Q: The target is the putative beta-lactamase-inhibitor-like PepSY-like domain-containing protein from Flavobacterium.

Target sequence: MKTLLLLSLLLLCDINLSAQEIPIQKSQLPREAQAFLKEHFKSGFHHAIKEVNERVILYDVFLNDNTEIEFNESGRWIKVDGKGQALPVTFLQKQTLDYVKIKYPAAQITKIERSASVYKLELSNKIDLKFDAVGTFIKAD

Starting minibinder: QSLTDKHLENFKKRFEKKLKTPKGREEFKKFLIKLKNIGGESEFSKKFIENLKKFVKSPEFKKLIKQ

A: All structures and outcomes here are computed rather than measured, with each effect judged by comparing predicted interfaces.

Q: What does the first step, G39D in a binder loop, do?

A: It is predicted to be very harmful. G39 has no lasting contact with the target, yet with aspartate the binder cannot be placed reliably. The loop may need glycine's flexibility or small size. The starting design remains the parent sequence, on which the next step builds.

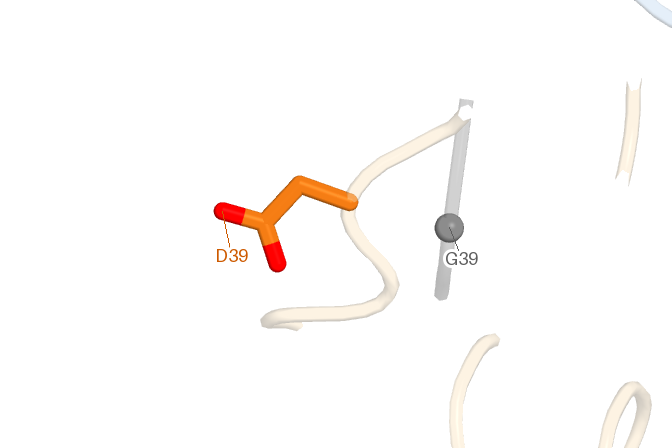
G39D is laid onto the parent's pose, with the old residue gray and the new one orange; target residues, blue in close-ups, are too distant to appear. Only one of the repeated predictions is pictured each time, with dashes for its possible hydrogen bonds; the text follows the consensus of the predictions, so the two can differ.

Q: What about K23E+K34E in the binder's second helix?

A: Predicted affinity is much lower. Binder K23 rests against target L17 and binder K34 against target P23, and reversing both charges leaves no dependable model of the complex. Added negative charge may suit this partly acidic site poorly, though neither substitution is isolated.

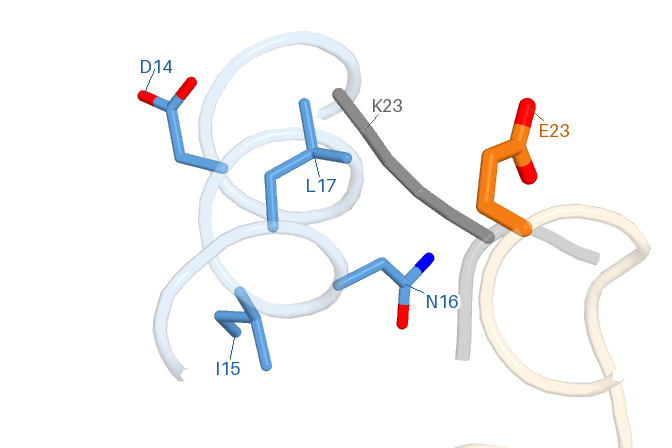
K23E is shown with target D14, I15, N16 and L17.

Q: And F48N, in the third helix?

A: It is predicted to destabilize the complex greatly. Binder F48 lies against target H46 and H47, while the variant has no clear binding position. A small, polar asparagine probably cannot replace the broad surface that phenylalanine offers the histidines.

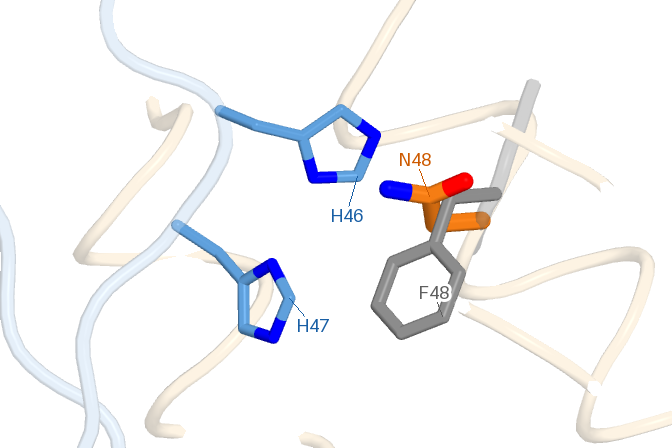
F48N is overlaid on the parent's pose beside target H46 and H47.

Q: How does E41D+F61P fare, in the loop and fourth helix?

A: It is a far poorer predicted binder, with an uncertain placement. Binder E41 touches target Q25 and F45 and hydrogen bonds to the backbone of K26, whereas binder F61 has no regular target partner. Aspartate shortens the reach and proline may disrupt the helix, so either could be responsible.

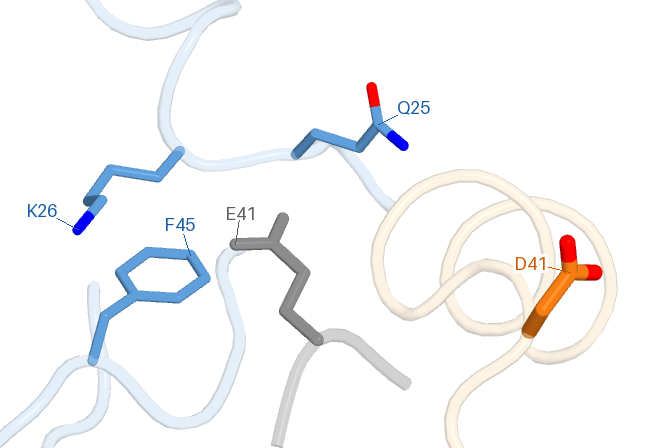
E41D is overlaid on the parent's pose near target Q25, K26 and F45.

Q: What happens with F15W in the first helix?

A: The variant is predicted to bind much worse. Binder F15 sits against target E21, and tryptophan yields no trustworthy arrangement of the two proteins. Both side chains are aromatic, so the larger ring may simply not fit.

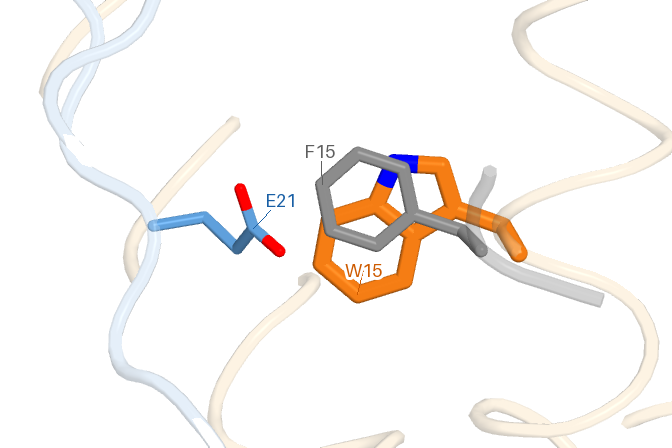
F15W is overlaid on the parent's pose next to target E21.

Q: What does F44P do in the third helix?

A: It is predicted to be very helpful, and this variant becomes the parent sequence. Proline keeps phenylalanine's contact with target N64 and gains a backbone hydrogen bond to target H46, while binder H7 now leans on target N66. Proline is often comfortable at the start of a helix, and removing the bulky ring may let this segment settle against the target.

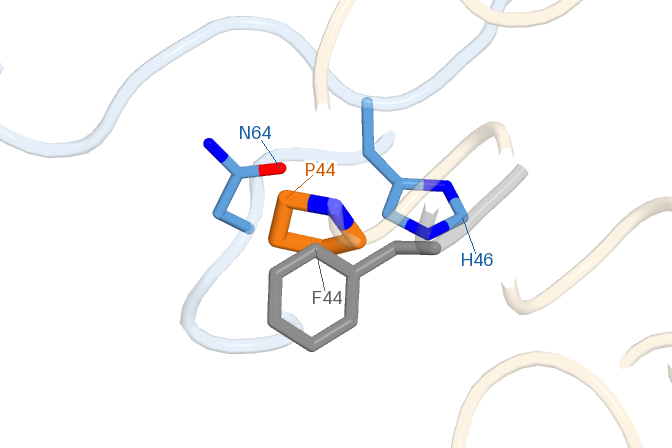
F44P is shown with target H46 and N64.

Q: What about I38L+G40M, in the second helix and the loop after it?

A: Together they are predicted to be harmless, but bring no gain and are not kept. Leucine covers target P23, I24 and Q25 as isoleucine does, adding a backbone hydrogen bond to Q25. Methionine reaches target H47, which glycine does not. Meanwhile binder E41 loses its hold on target Q25, K26 and F45, so gains and losses may cancel.

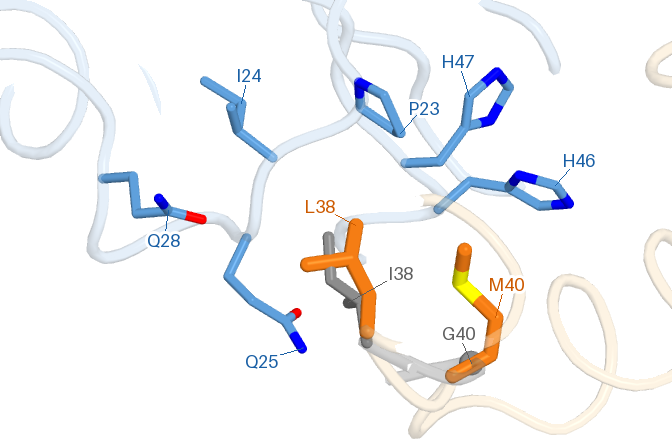
I38L+G40M is shown with target P23, I24, Q25, Q28, H46 and H47.

Q: And K34E+E41L, in the same helix and loop?

A: Predicted affinity is lower. Binder residue 34 still touches target P23, but leucine at 41 gives up the contacts with target Q25, K26 and F45, and its side chain cannot hydrogen bond. A new hydrogen bond from binder E27 to target S18 appears. The cost could come from the leucine, the charge reversal or both.

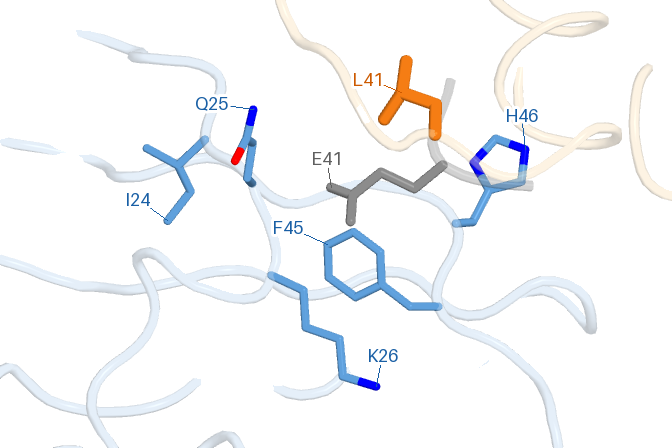
E41L is shown with target I24, Q25, K26, F45 and H46.

Q: How does R14H+S42T turn out, in the first helix and the loop?

A: It is predicted to be strongly harmful. Binder R14 forms salt bridges with target E21, E51 and D60 and lies against target I49. The shorter, mostly neutral histidine only touches and hydrogen bonds to E21. Threonine preserves serine's hydrogen bond to target N64, making the lost arginine the likelier cause, although the pair cannot prove it.

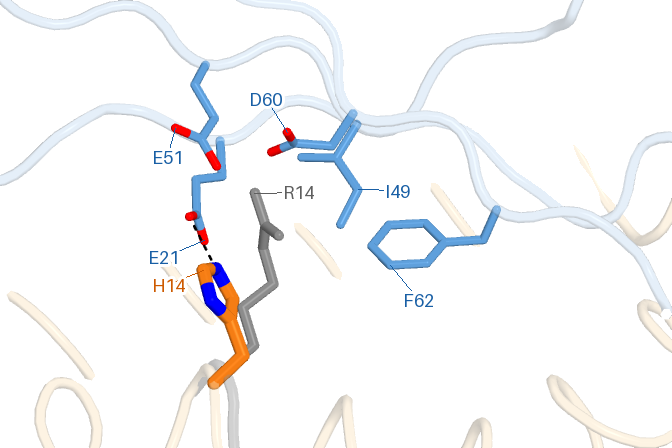
R14H is shown with target E21, I49, E51, D60 and F62.

Q: What does G39D do now that the parent sequence carries P44?

A: Again, it is predicted to bind much worse. Aspartate only grazes target Q25, and binder E41 loses its contact with that residue. These small changes hardly explain the drop, which may instead reflect the loop's need for glycine.

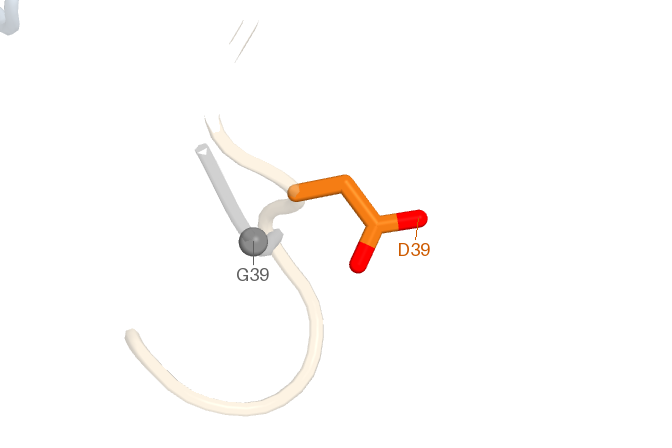
G39D is shown with no target residue near enough to draw.

Q: And G40M alone, at the neighboring glycine?

A: Predicted affinity is about unchanged, and the parent sequence stays. Methionine brushes target H46, where glycine has no persistent contact. Binder E41 again lets go of target Q25, K26 and F45, suggesting that those contacts are dispensable in this setting.

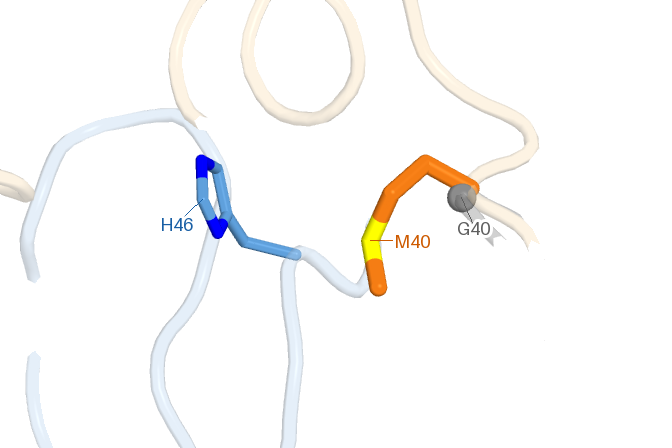
G40M is shown beside target H46.

Q: What about K6M+F31Y, in the first and second helices?

A: The pair is predicted to be harmless, though it is not carried forward. Methionine meets target N66 more fully than lysine does, and tyrosine keeps phenylalanine's place against target E21, I22, P23 and I49, so either ring seems to serve. The salt bridge from binder K18 to target E21 disappears, as does the contact of binder F48 with target H47, at no evident net cost.

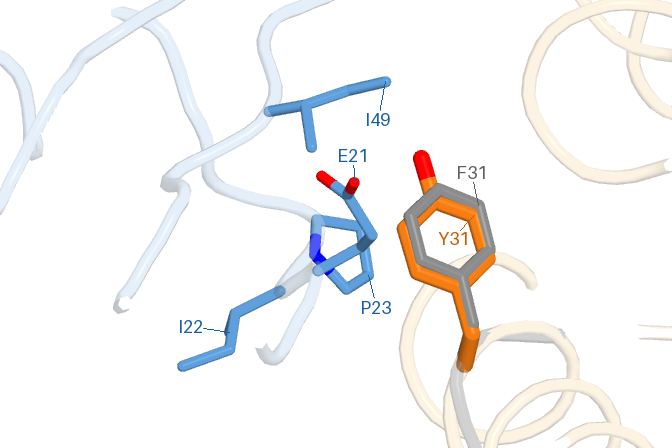
F31Y is shown with target E21, I22, P23 and I49.

Q: What comes of P44Q+I49L in the binder's third helix?

A: It is predicted to bind about as well, so P44 and I49 stay. Glutamine still touches target N64 but lacks the backbone hydrogen bond to H46, and binder residue 49 engages the target in neither form. Binder K18 also loses its salt bridge, and E41 its links to target Q25 and K26. This suggests that the F44P gain owes more to removing phenylalanine than to proline or that hydrogen bond.

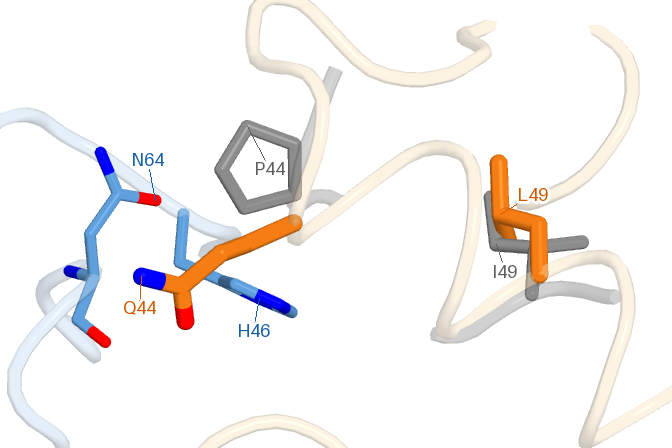
P44Q+I49L is shown with target H46 and N64.

Q: And L35I in the second helix?

A: This substitution is predicted to be harmless, with no gain to keep. Both isomers rest on target P23, although binder F31 slips off target I22. A hydrophobic side chain of this size appears adequate with either branching pattern.

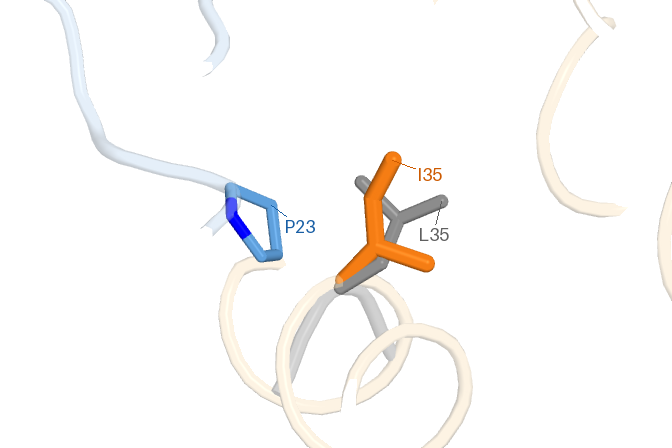
L35I is shown beside target P23.

Q: How does R14Y+K18Y fare in the first helix?

A: It is predicted to destabilize the complex severely, leaving no reliable placement. In the parent sequence, R14 pairs with target E21, E51 and D60, while K18 pairs with E21 and hydrogen bonds to the backbone of target A19. Tyrosines supply no positive charge, which probably leaves this acidic patch without a suitable partner.

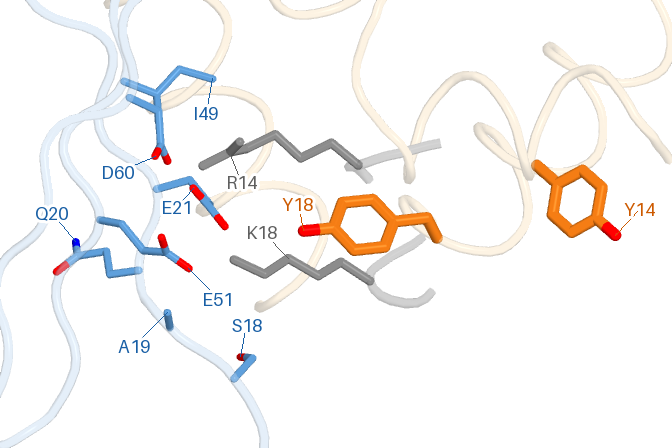
R14Y+K18Y is overlaid on the parent's pose near target residues including A19, E21, I49, E51 and D60.

Q: What does S45D do in the third helix?

A: The result is a much poorer predicted binder. Aspartate touches target H46 just as serine does, but binder E41 detaches from target Q25, K26 and F45. The same loss is tolerated with G40M, so a larger, charged group against H46 is the more plausible problem.

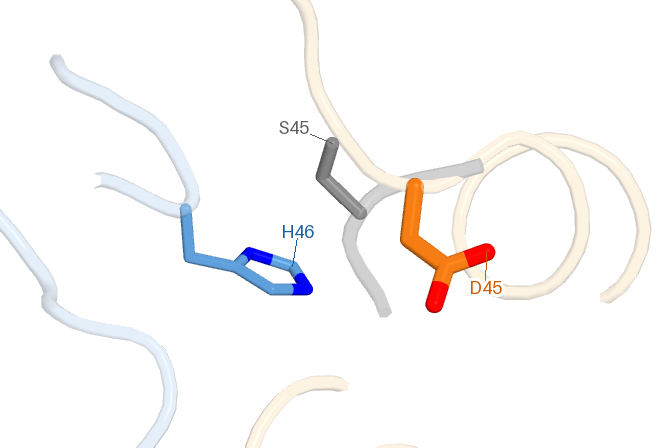
S45D is shown beside target H46.

Q: What about K18I+K23R, in the first and second helices?

A: Predicted affinity is far lower, and the binder's position becomes uncertain. Isoleucine removes the amine that binder K18 offers to target A19 and E21, while arginine preserves the charge at binder 23, which touches target D14 in the parent sequence. Other steps lose the K18 salt bridge harmlessly, so that bridge alone is an unlikely explanation.

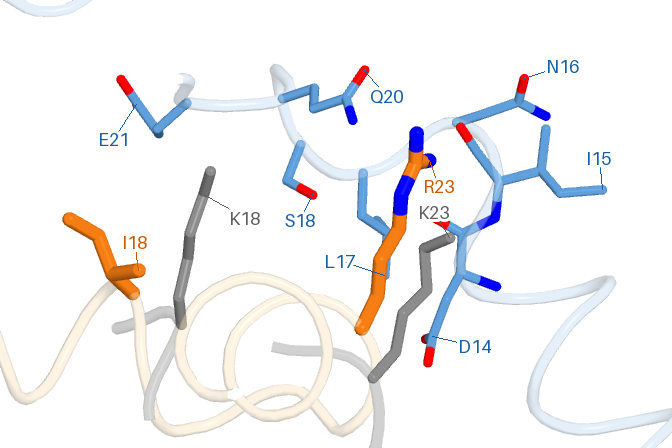
K18I+K23R is overlaid on the parent's pose near target residues including D14, L17, S18 and E21.

Q: And R14H+E41N, in the first helix and the loop?

A: This variant is predicted to bind much worse, with no convincing docked arrangement. Histidine lacks arginine's reach and dependable charge toward target E21, E51 and D60, and asparagine may fall short of the target K26 backbone. The effects cannot be separated, but the result matches the other steps that replace binder R14.

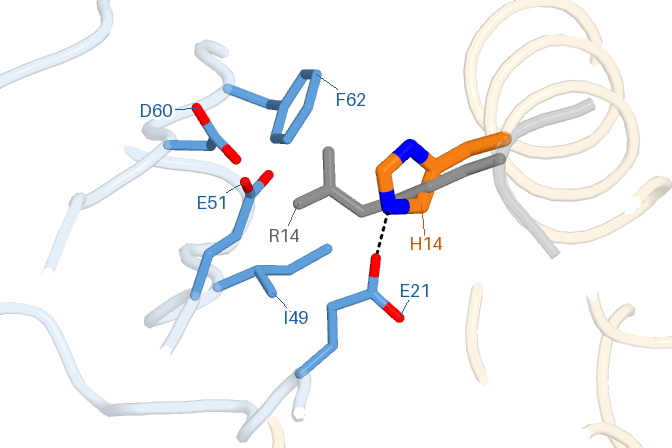
R14H is shown among target E21, I49, E51, D60 and F62.

Q: What happens with K36F+E41Q, in the second helix and the loop?

A: The pair is predicted to stabilize the complex, and both substitutions join the parent sequence. Glutamine keeps glutamate's length and its contacts with target Q25, K26 and F45, and adds a hydrogen bond to the target I24 backbone, plausibly because an amide can donate as well as accept. Binder residue 36 has no consistent target contact before or after, but could contribute indirectly.

Elsewhere, binder L3 gains a backbone hydrogen bond to target N66. The binder also loses the K18 salt bridge, the P44 hydrogen bond and the contact of F48 with target H47.

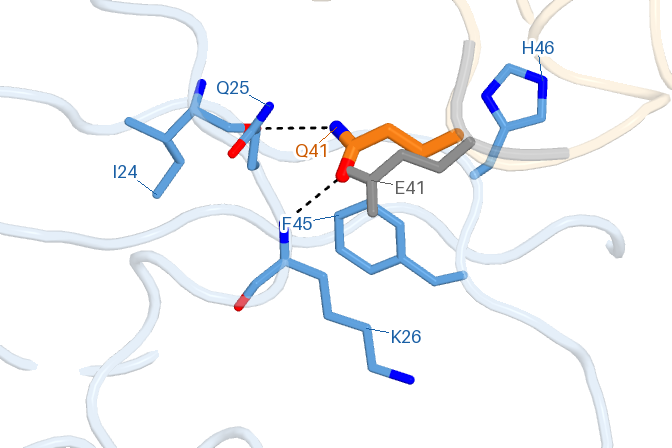
E41Q is shown with target I24, Q25, K26, F45 and H46.

Q: Which design is best overall?

A: The one carrying K36F+E41Q+F44P, a far better predicted binder than the start, with a confidently modelled interface.

Its sequence is: QSLTDKHLENFKKRFEKKLKTPKGREEFKKFLIKLFNIGGQSEPSKKFIENLKKFVKSPEFKKLIKQ

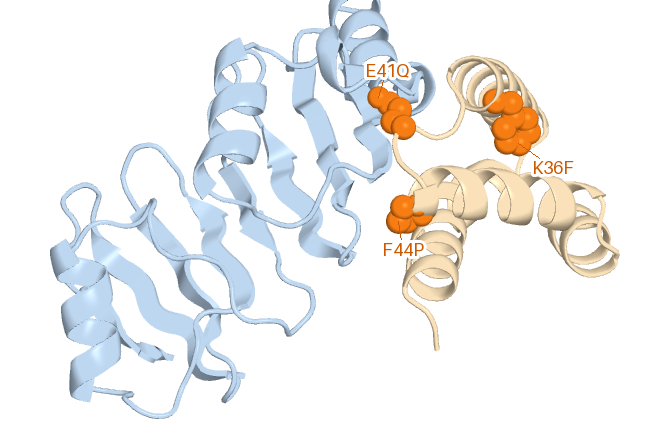
The whole final complex shows the target in pale blue and the binder in pale orange, with the side chains of K36F+E41Q+F44P as orange spheres.

Q: So what does this target want from a binder?

A: The predictions favor a long, positive side chain at binder position 14, facing the acidic patch around target E21 and D60, although R14 is only ever replaced alongside another residue. Binder F31, L35 and I38 cover the target strand around P23, where similar aromatic or hydrophobic residues are tolerated. Phenylalanine is preferred to tryptophan at binder 15, against target E21, and to asparagine at binder 48, against target H46.

In and after the binder's loop, they favor glycine at 39, proline or possibly glutamine at 44 beside target N64, and a small, neutral serine at 45 against target H46. Glutamine at 41, which hydrogen bonds to the target backbone, is favored together with F36. They argue against aspartate at binder 39 or 45, phenylalanine at 44, and combinations that strip positive charge from 14 or 18 or reverse it at 23 and 34.